Fitting a nanobody to Rickettsia RecO

How does a binder hold a surface that mixes oily side chains with charged ones? Hydrophobic groups gain from being covered, while polar groups need new partners when they lose their water. That is the problem at this site on the DNA repair protein RecO from Rickettsia, whose sequence here may represent a single domain.

Target: MSIVYEIRNLEEARNFLSSVEEQLILTNHASSVKYYGMLAIDYMFKTLSKEFPEKVLDLTVNVGEDHAALFTAIKLGYKNIAYTGDSEEARGLLCGYQTVIASDCKERSNPENN

Starting nanobody: QVQLQESGGGLVQPGGSLRLSCAASGLTSSTILMSWYRQAPGKERELVATTLLNSDSAQYADSVKGRFTISRDNAKNTVSLQMNSLKPEDTAVYYCNLRQFSAYGVDRYWGQGTQVTVSS

Computed backbone of the complex, before any changes:
């Protein structure tokens, strides 16, 4: 289990990462997809991973409920994607054919329905 | 000035539990790491657990994973360390540590320490 740091912008993230000794998982707030778009988020993650390779253990892209951002994140090659949308097509793809594990991919194949 | 006050230490039998608490005052930033360190007699101070204030995530030393849990009360700027299944090797002075991040860097603060003794 590692500390998860939610980036808000590149400059604040640089200040934080330059000042910590701990290794971290980076993520974004779901709203940043709507305000910045996936390409900007990707740029920030790639830049920080390159600048702080010893501190950034992994990345989790939070696409919230945005189905299009989800497929963009998959296309960009992200291994860990947080998706909270309700698209059955997207959830099936994440479980069946993706190298990325969705937060809800273990899916409630019916524990509560029983 | 930032001040840290630890509490909750004491003597406990092996297999027992203790809960440490650290209250912070004088905070001036919203990005805060709070950590527990410990120092046993004759050993170097070691990191036990860290959490980011206002976050649900934490990091633990391998020697305490599954036994210790760090938690926080953000309204009171307090972190706690729940220590279960205590072993004699957990005997140490436990220190609260705070790192406060600003535009100009990081400020680091230490508590006075609280003794935890695990003995029959």
């Amino acid at each position: 289990m590692s500390i998860v740091y939610e980036i808000r912008n590149l400059e604040e993230a640089r200040n934080f990462l330059s000042s910590v000794e701990e290794q971290l998982i980076l993520t974004n707030h779901a709203s940043s997809v709507k305000y910045y778009g996936m390409l900007a988020i990707d740029y920030m993650f790639k830049t920080l991973s390159k600048e702080f390779p010893e501190k950034v253990l992994d990345l989790t892209v939070n696409v919230g409920e945005d189905h299009a951002a989800l497929f963009t994140a998959i296309k960009l090659g992200y291994k860990n994607i947080a998706y909270t949308g309700d698209s059955e097509e997207a959830r099936g793809l994440l479980c069946g054919y993706q190298t990325v594990i969705a937060s809800d991919c273990k899916e409630r194949s019916n524990p509560e329905n029983n | 000035q930032v001040q840290l006050q630890e509490s909750g230490g004491g003597l406990v039998q092996p297999g027992g539990s203790l809960r440490l608490s650290c209250a912070a005052s004088g905070l001036t930033s919203s990005t805060i790491l709070m950590s527990w360190y410990r120092q046993a007699p004759g050993k170097e101070r070691e990191l036990v657990a860290t959490t980011l204030l206002n976050s649900d995530s934490a990091q633990y030393a391998d020697s305490v994973k599954g036994r210790f849990t760090i938690s926080r009360d953000n309204a009171k700027n307090t972190v706690s360390l729940q220590m279960n299944s205590l072993k004699p090797e957990d005997t140490a002075v436990y220190y609260c540590n705070l790192r406060q991040f600003s535009a100009y860097g990081v400020d680091r603060y230490w508590g006075q320490g609280t003794q935890v003794t695990v003995s029959s």

All structures here are computed, and every binding change is a model's estimate rather than a measurement. Numbering runs sequentially along each chain, without antibody conventions.

Initially, the binder's Thr31, Leu33, Leu52 and Phe101 gather around the target's helical Phe16. Its CDR2 loop lies against the target's Ile3 and Val4, while its Arg99 and Arg108 pair with target Glu22 and Glu21, respectively. Each round makes swaps in the baseline, the best design so far.

Does Gln59His, in CDR2, loosen the binder's hold? Prediction: no, the hold becomes firmer. Histidine gives up glutamine's hydrogen bond to the target's Gln23 backbone but keeps the packing on Ile3 and Glu22. Elsewhere, binder Thr31 gains contacts with target Arg8 and Glu12, and binder Ala103 bonds through its backbone to target Asn15. Perhaps the flat ring helps the whole binder settle. His59 joins the baseline.

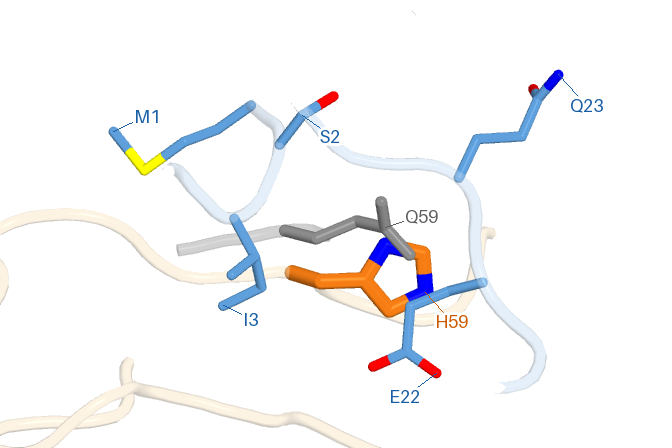
Gln59His beside target Ile3, Glu22 and Gln23, with the old side chain gray, the new one orange and target residues blue. Here and below, any dashes link polar atoms that lie close in one sampled model; some don't hold up in repeat predictions, and the text doesn't count them.

Would Phe101Asn, in CDR3, hurt the grip? Prediction: yes, it would weaken binding greatly. Phenylalanine rests on the target's Asn15, Phe16 and Ser19, whereas the variant finds no reliable placement. A small polar amide is probably a poor cover for this stretch of helix.

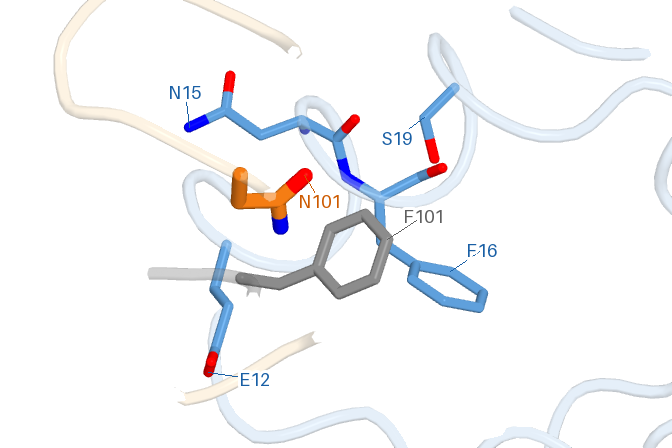
Phe101Asn with target Asn15, Phe16 and Ser19.

Does Phe101Tyr do anything to binding? Prediction: yes, it weakens it sharply. The ring survives, yet the complex cannot be modelled with confidence. The added hydroxyl may lack room or a partner, suggesting that being aromatic is not enough here.

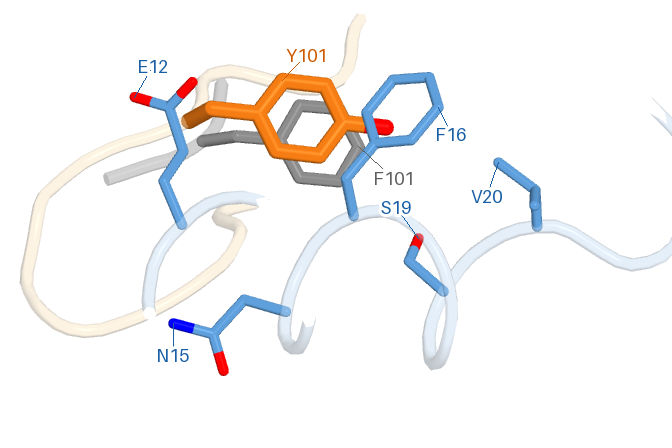
Phe101Tyr laid onto the earlier pose, near target Asn15, Phe16 and Ser19.

What's the verdict on Leu33Phe, in CDR1? Prediction: unfavorable, with much weaker binding. Leucine touches the target's Phe16, and the larger ring also reaches Ile3, Val20 and Glu22. However, binder Ser30 and Thr31 lose their hydrogen bonds to the target. The bulk may displace the loop, so touching more need not mean fitting better.

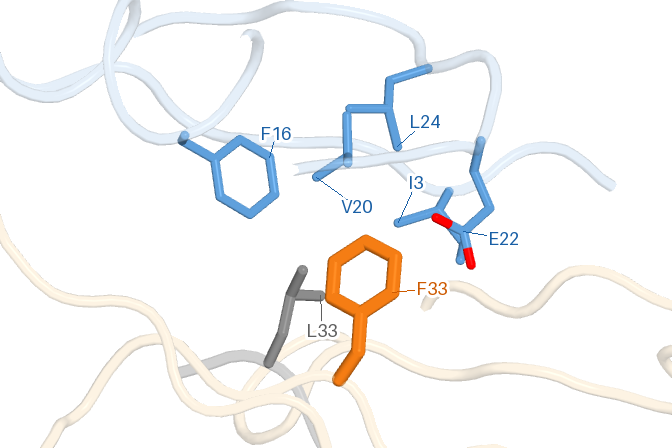
Leu33Phe among target Ile3, Phe16, Val20 and Glu22.

Does Arg99Val, in CDR3, reduce the hold? Prediction: yes, by a lot. In the baseline, arginine hydrogen-bonds to the target's Ser19 backbone, which valine's side chain cannot do. The binder shifts, valine lands on target Val4, and binder Leu33 leaves target Phe16. The long polar side chain seems to help set the binder's orientation.

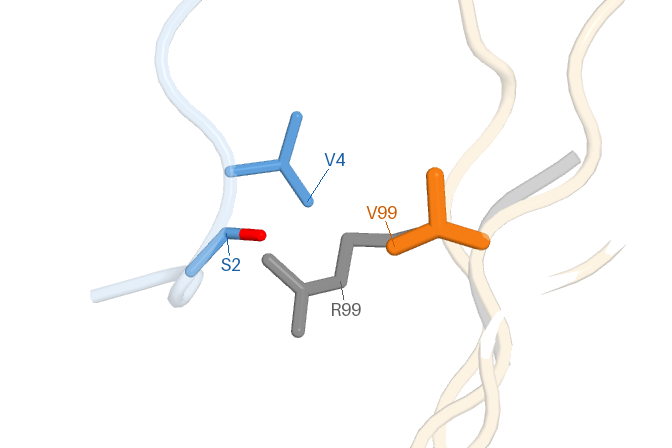
Arg99Val near target Ser2 and Val4, with the old binder laid onto the new pose.

Would Phe101Gly hurt the grip? Prediction: yes, severely. With no side chain left to cover the target's helix, no convincing complex emerges. Together with asparagine and tyrosine, this suggests a need for a large, wholly nonpolar group.

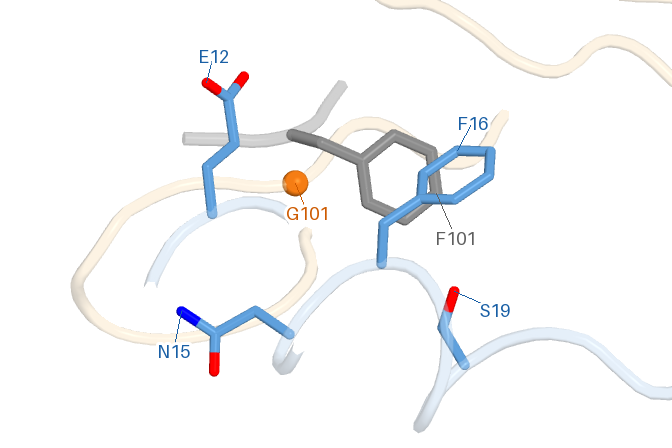
Phe101Gly with target Asn15, Phe16 and Ser19.

Does Thr31Tyr, in CDR1, change binding at all? Prediction: yes, it weakens it. Threonine's hydrogen bonds to the target's Arg8 and Glu12 give way to ring packing on Tyr5 and Phe16. Binder Leu52 also loses target Ile3 and Tyr5, so the ring may be crowding out a useful neighbor.

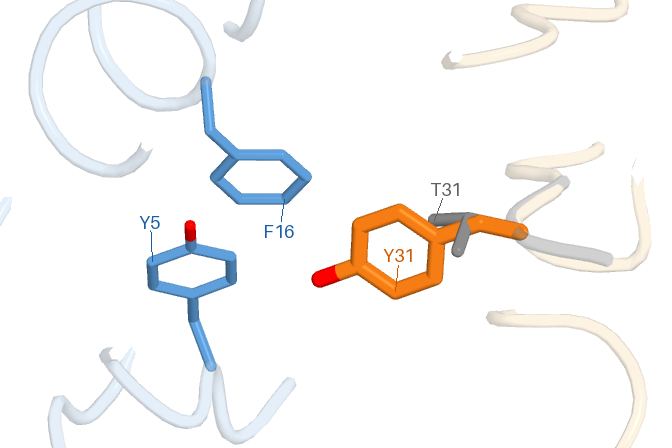
Thr31Tyr against target Tyr5 and Phe16, with the old binder laid onto the new pose.

What's the verdict on Leu33Ile? Prediction: unfavorable, with weaker binding. Both isomers touch the target's Phe16, but binder Thr31 now trades target Arg8 and Glu12 for Phe16. Isoleucine branches closer to the backbone, so shape probably matters as well as oiliness.

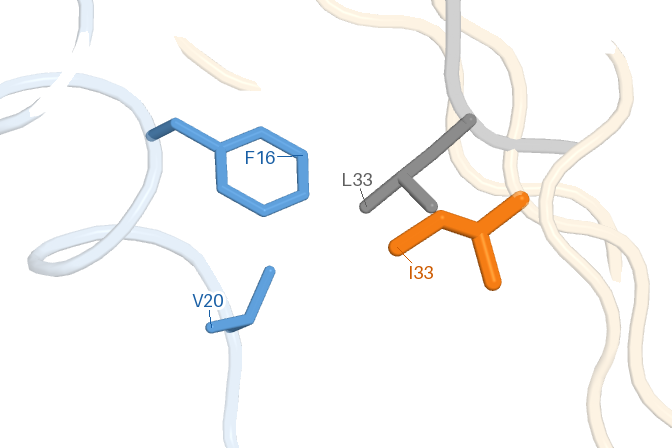
Leu33Ile beside target Phe16 and Val20.

Does Thr50Lys + Ser102Arg, in CDR2 and CDR3, reduce the hold? Prediction: no, it is essentially unaffected. Where threonine only grazed the target, lysine packs on Ile3 and forms a salt bridge with Glu22. Arg102, however, loses serine's backbone bond to target Asn15, and binder Thr31 again leaves target Arg8 and Glu12. Gains and losses may cancel, and the baseline stays.

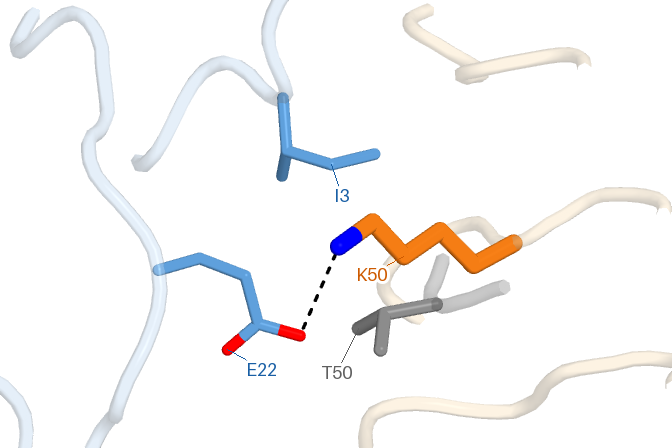
Thr50Lys with target Ile3 and Glu22.

Would Thr31Lys + Gly105Phe, in CDR1 and CDR3, hurt the grip? Prediction: yes, greatly. Thr31 had bonded to the target's Arg8 and Glu12, and Gly105 had brushed Asn15, but the variant has no dependable pose. Either larger side chain could be responsible, and this round cannot separate them.

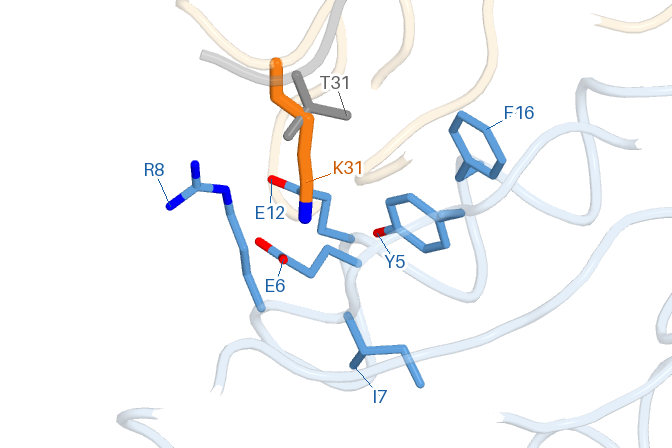
Thr31Lys laid onto the earlier pose, near target Arg8, Glu12 and Phe16.

Does Asp56Thr, in CDR2, do anything to binding? Prediction: not really, it's neutral. Neither residue keeps steady contact with the target, and the swap is set aside. Binder Thr31 loses its bond to target Arg8, so that bond appears dispensable.

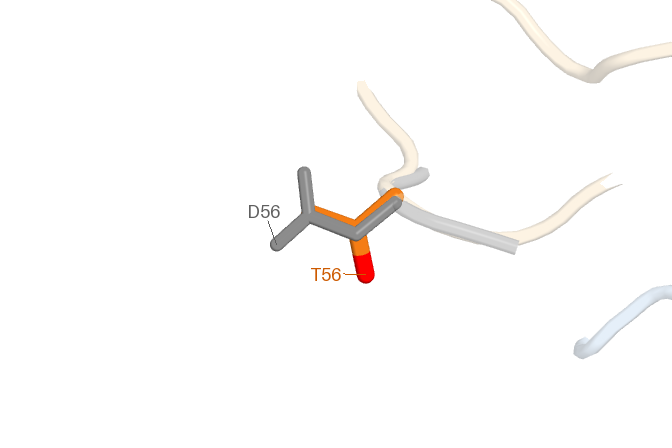
Asp56Thr, with no target residue close enough to draw.

What's the verdict on Ser55Thr + Ala103Tyr, in CDR2 and CDR3? Prediction: favorable, with stronger binding. Ser55 scarcely reached the target's Val4, while threonine bonds to its backbone and packs on Val4 and Glu6. Tyr103 keeps alanine's backbone bond to target Asn15 and adds packing on Glu11. Both plausibly extend the interface, though neither can take sole credit. Both enter the baseline.

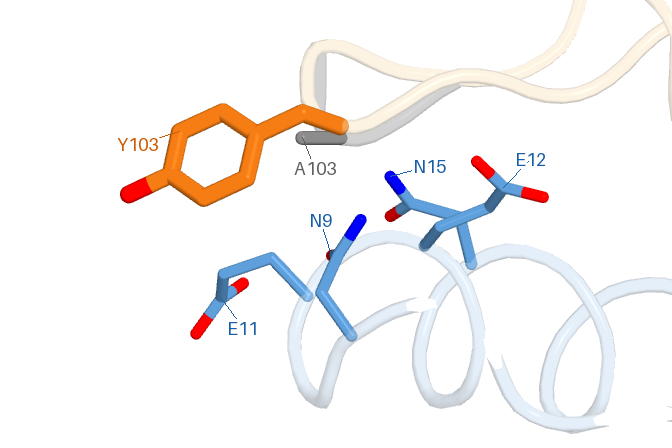
Ala103Tyr with target Asn9, Glu11, Glu12 and Asn15.

Does Thr55Asn reduce the hold? Prediction: no, it stays about the same. Asparagine keeps the bond to the target's Val4 backbone but drops the packing on Val4 and Glu6, suggesting that this packing contributes little. Thr55 stays.

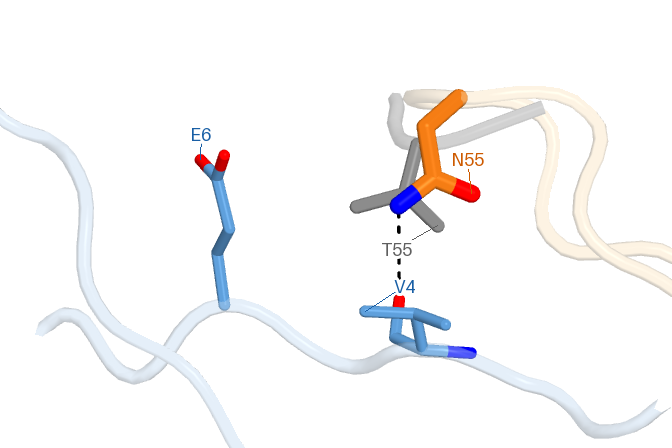
Thr55Asn beside target Val4 and Glu6.

Would Gly105Ser hurt the grip? Prediction: no, it would improve it. Glycine's passing contact with the target's Asn15 becomes a hydrogen bond from the binder's backbone, perhaps because serine steadies the loop. Binder Leu47, in the framework, gains packing on target Glu21 and Glu22, and binder Thr50 bonds to Glu22, while binder Ser30 and Thr31 lose hydrogen bonds. Ser105 is carried forward.

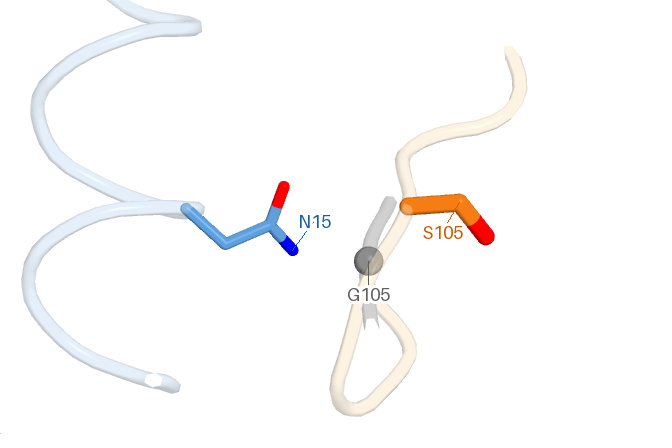
Gly105Ser beside target Asn15.

Does Phe101Pro + Val106Ile, both in CDR3, do anything to binding? Prediction: yes, it weakens it drastically. Phe101 had covered the target's Phe16 and Ser19, with Val106 also on Ser19, and now no credible complex forms. Earlier rounds make the lost ring the likelier cause, but Val106Ile is not tested alone.

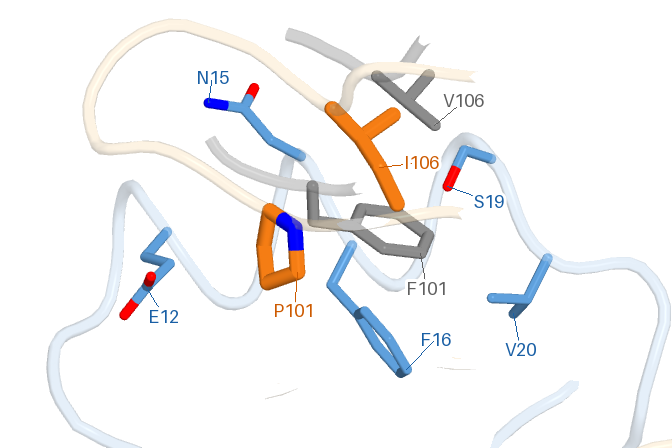
Phe101Pro + Val106Ile near target Phe16, Ser19 and Val20.

What's the verdict on Leu33Ser? Prediction: unfavorable, with far weaker binding. A small polar group replaces leucine's contact with the target's Phe16, and the binder's placement becomes uncertain. Since phenylalanine and isoleucine also fall short, this spot seems to suit leucine's particular size and shape.

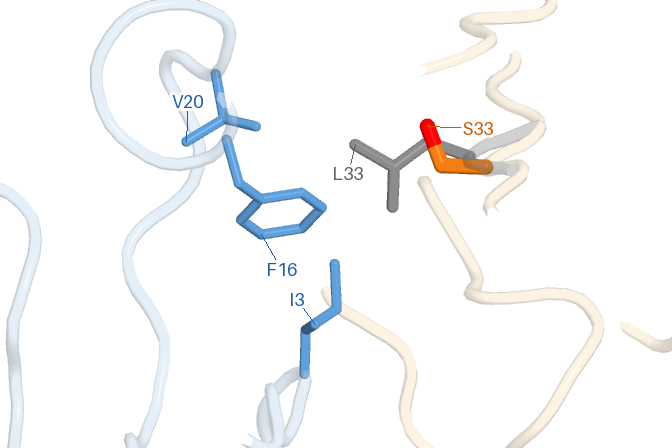
Leu33Ser laid onto the earlier pose, near target Ile3, Phe16 and Val20.

The best design overall carries Ser55Thr + Gln59His + Ala103Tyr + Gly105Ser. Its predicted binding is far better than the starting design's, though the modelled interface earns only moderate confidence.

Final nanobody: QVQLQESGGGLVQPGGSLRLSCAASGLTSSTILMSWYRQAPGKERELVATTLLNTDSAHYADSVKGRFTISRDNAKNTVSLQMNSLKPEDTAVYYCNLRQFSYYSVDRYWGQGTQVTVSS

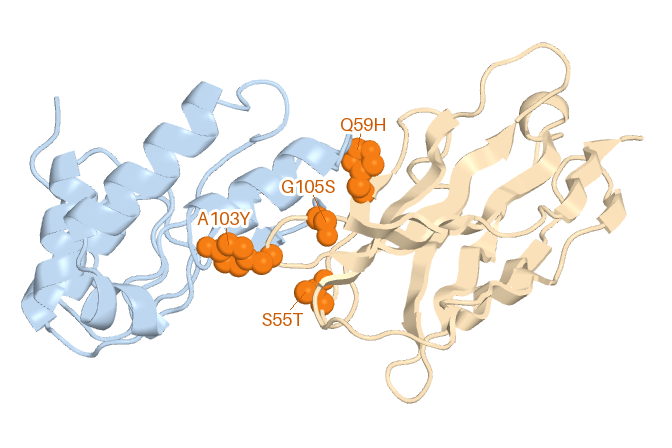
The whole final complex, with the target pale blue, the binder pale orange and the changed side chains as orange spheres.

So what does this target want? The predictions favor closely fitted nonpolar cover for its Phe16, from binder Leu33 and Phe101, supported by Leu52 and a compact Thr31. They favor keeping binder Arg99, whose long, charged side chain reaches the target's Ser19 backbone and Glu22, and placing His59 against target Ile3 and Glu22.

Around that core, they favor binder backbone hydrogen bonds to target Asn15, with a small serine at binder position 105. Tyr103 along target Glu11 and Glu12 is favored together with Thr55, and threonine or asparagine at 55 can bond to the target's Val4 backbone. They argue against replacing the binder's Phe101 or Leu33, even with close relatives, putting valine at 99 or a bulky ring at 31, and assuming that extra contacts or salt bridges must improve the fit.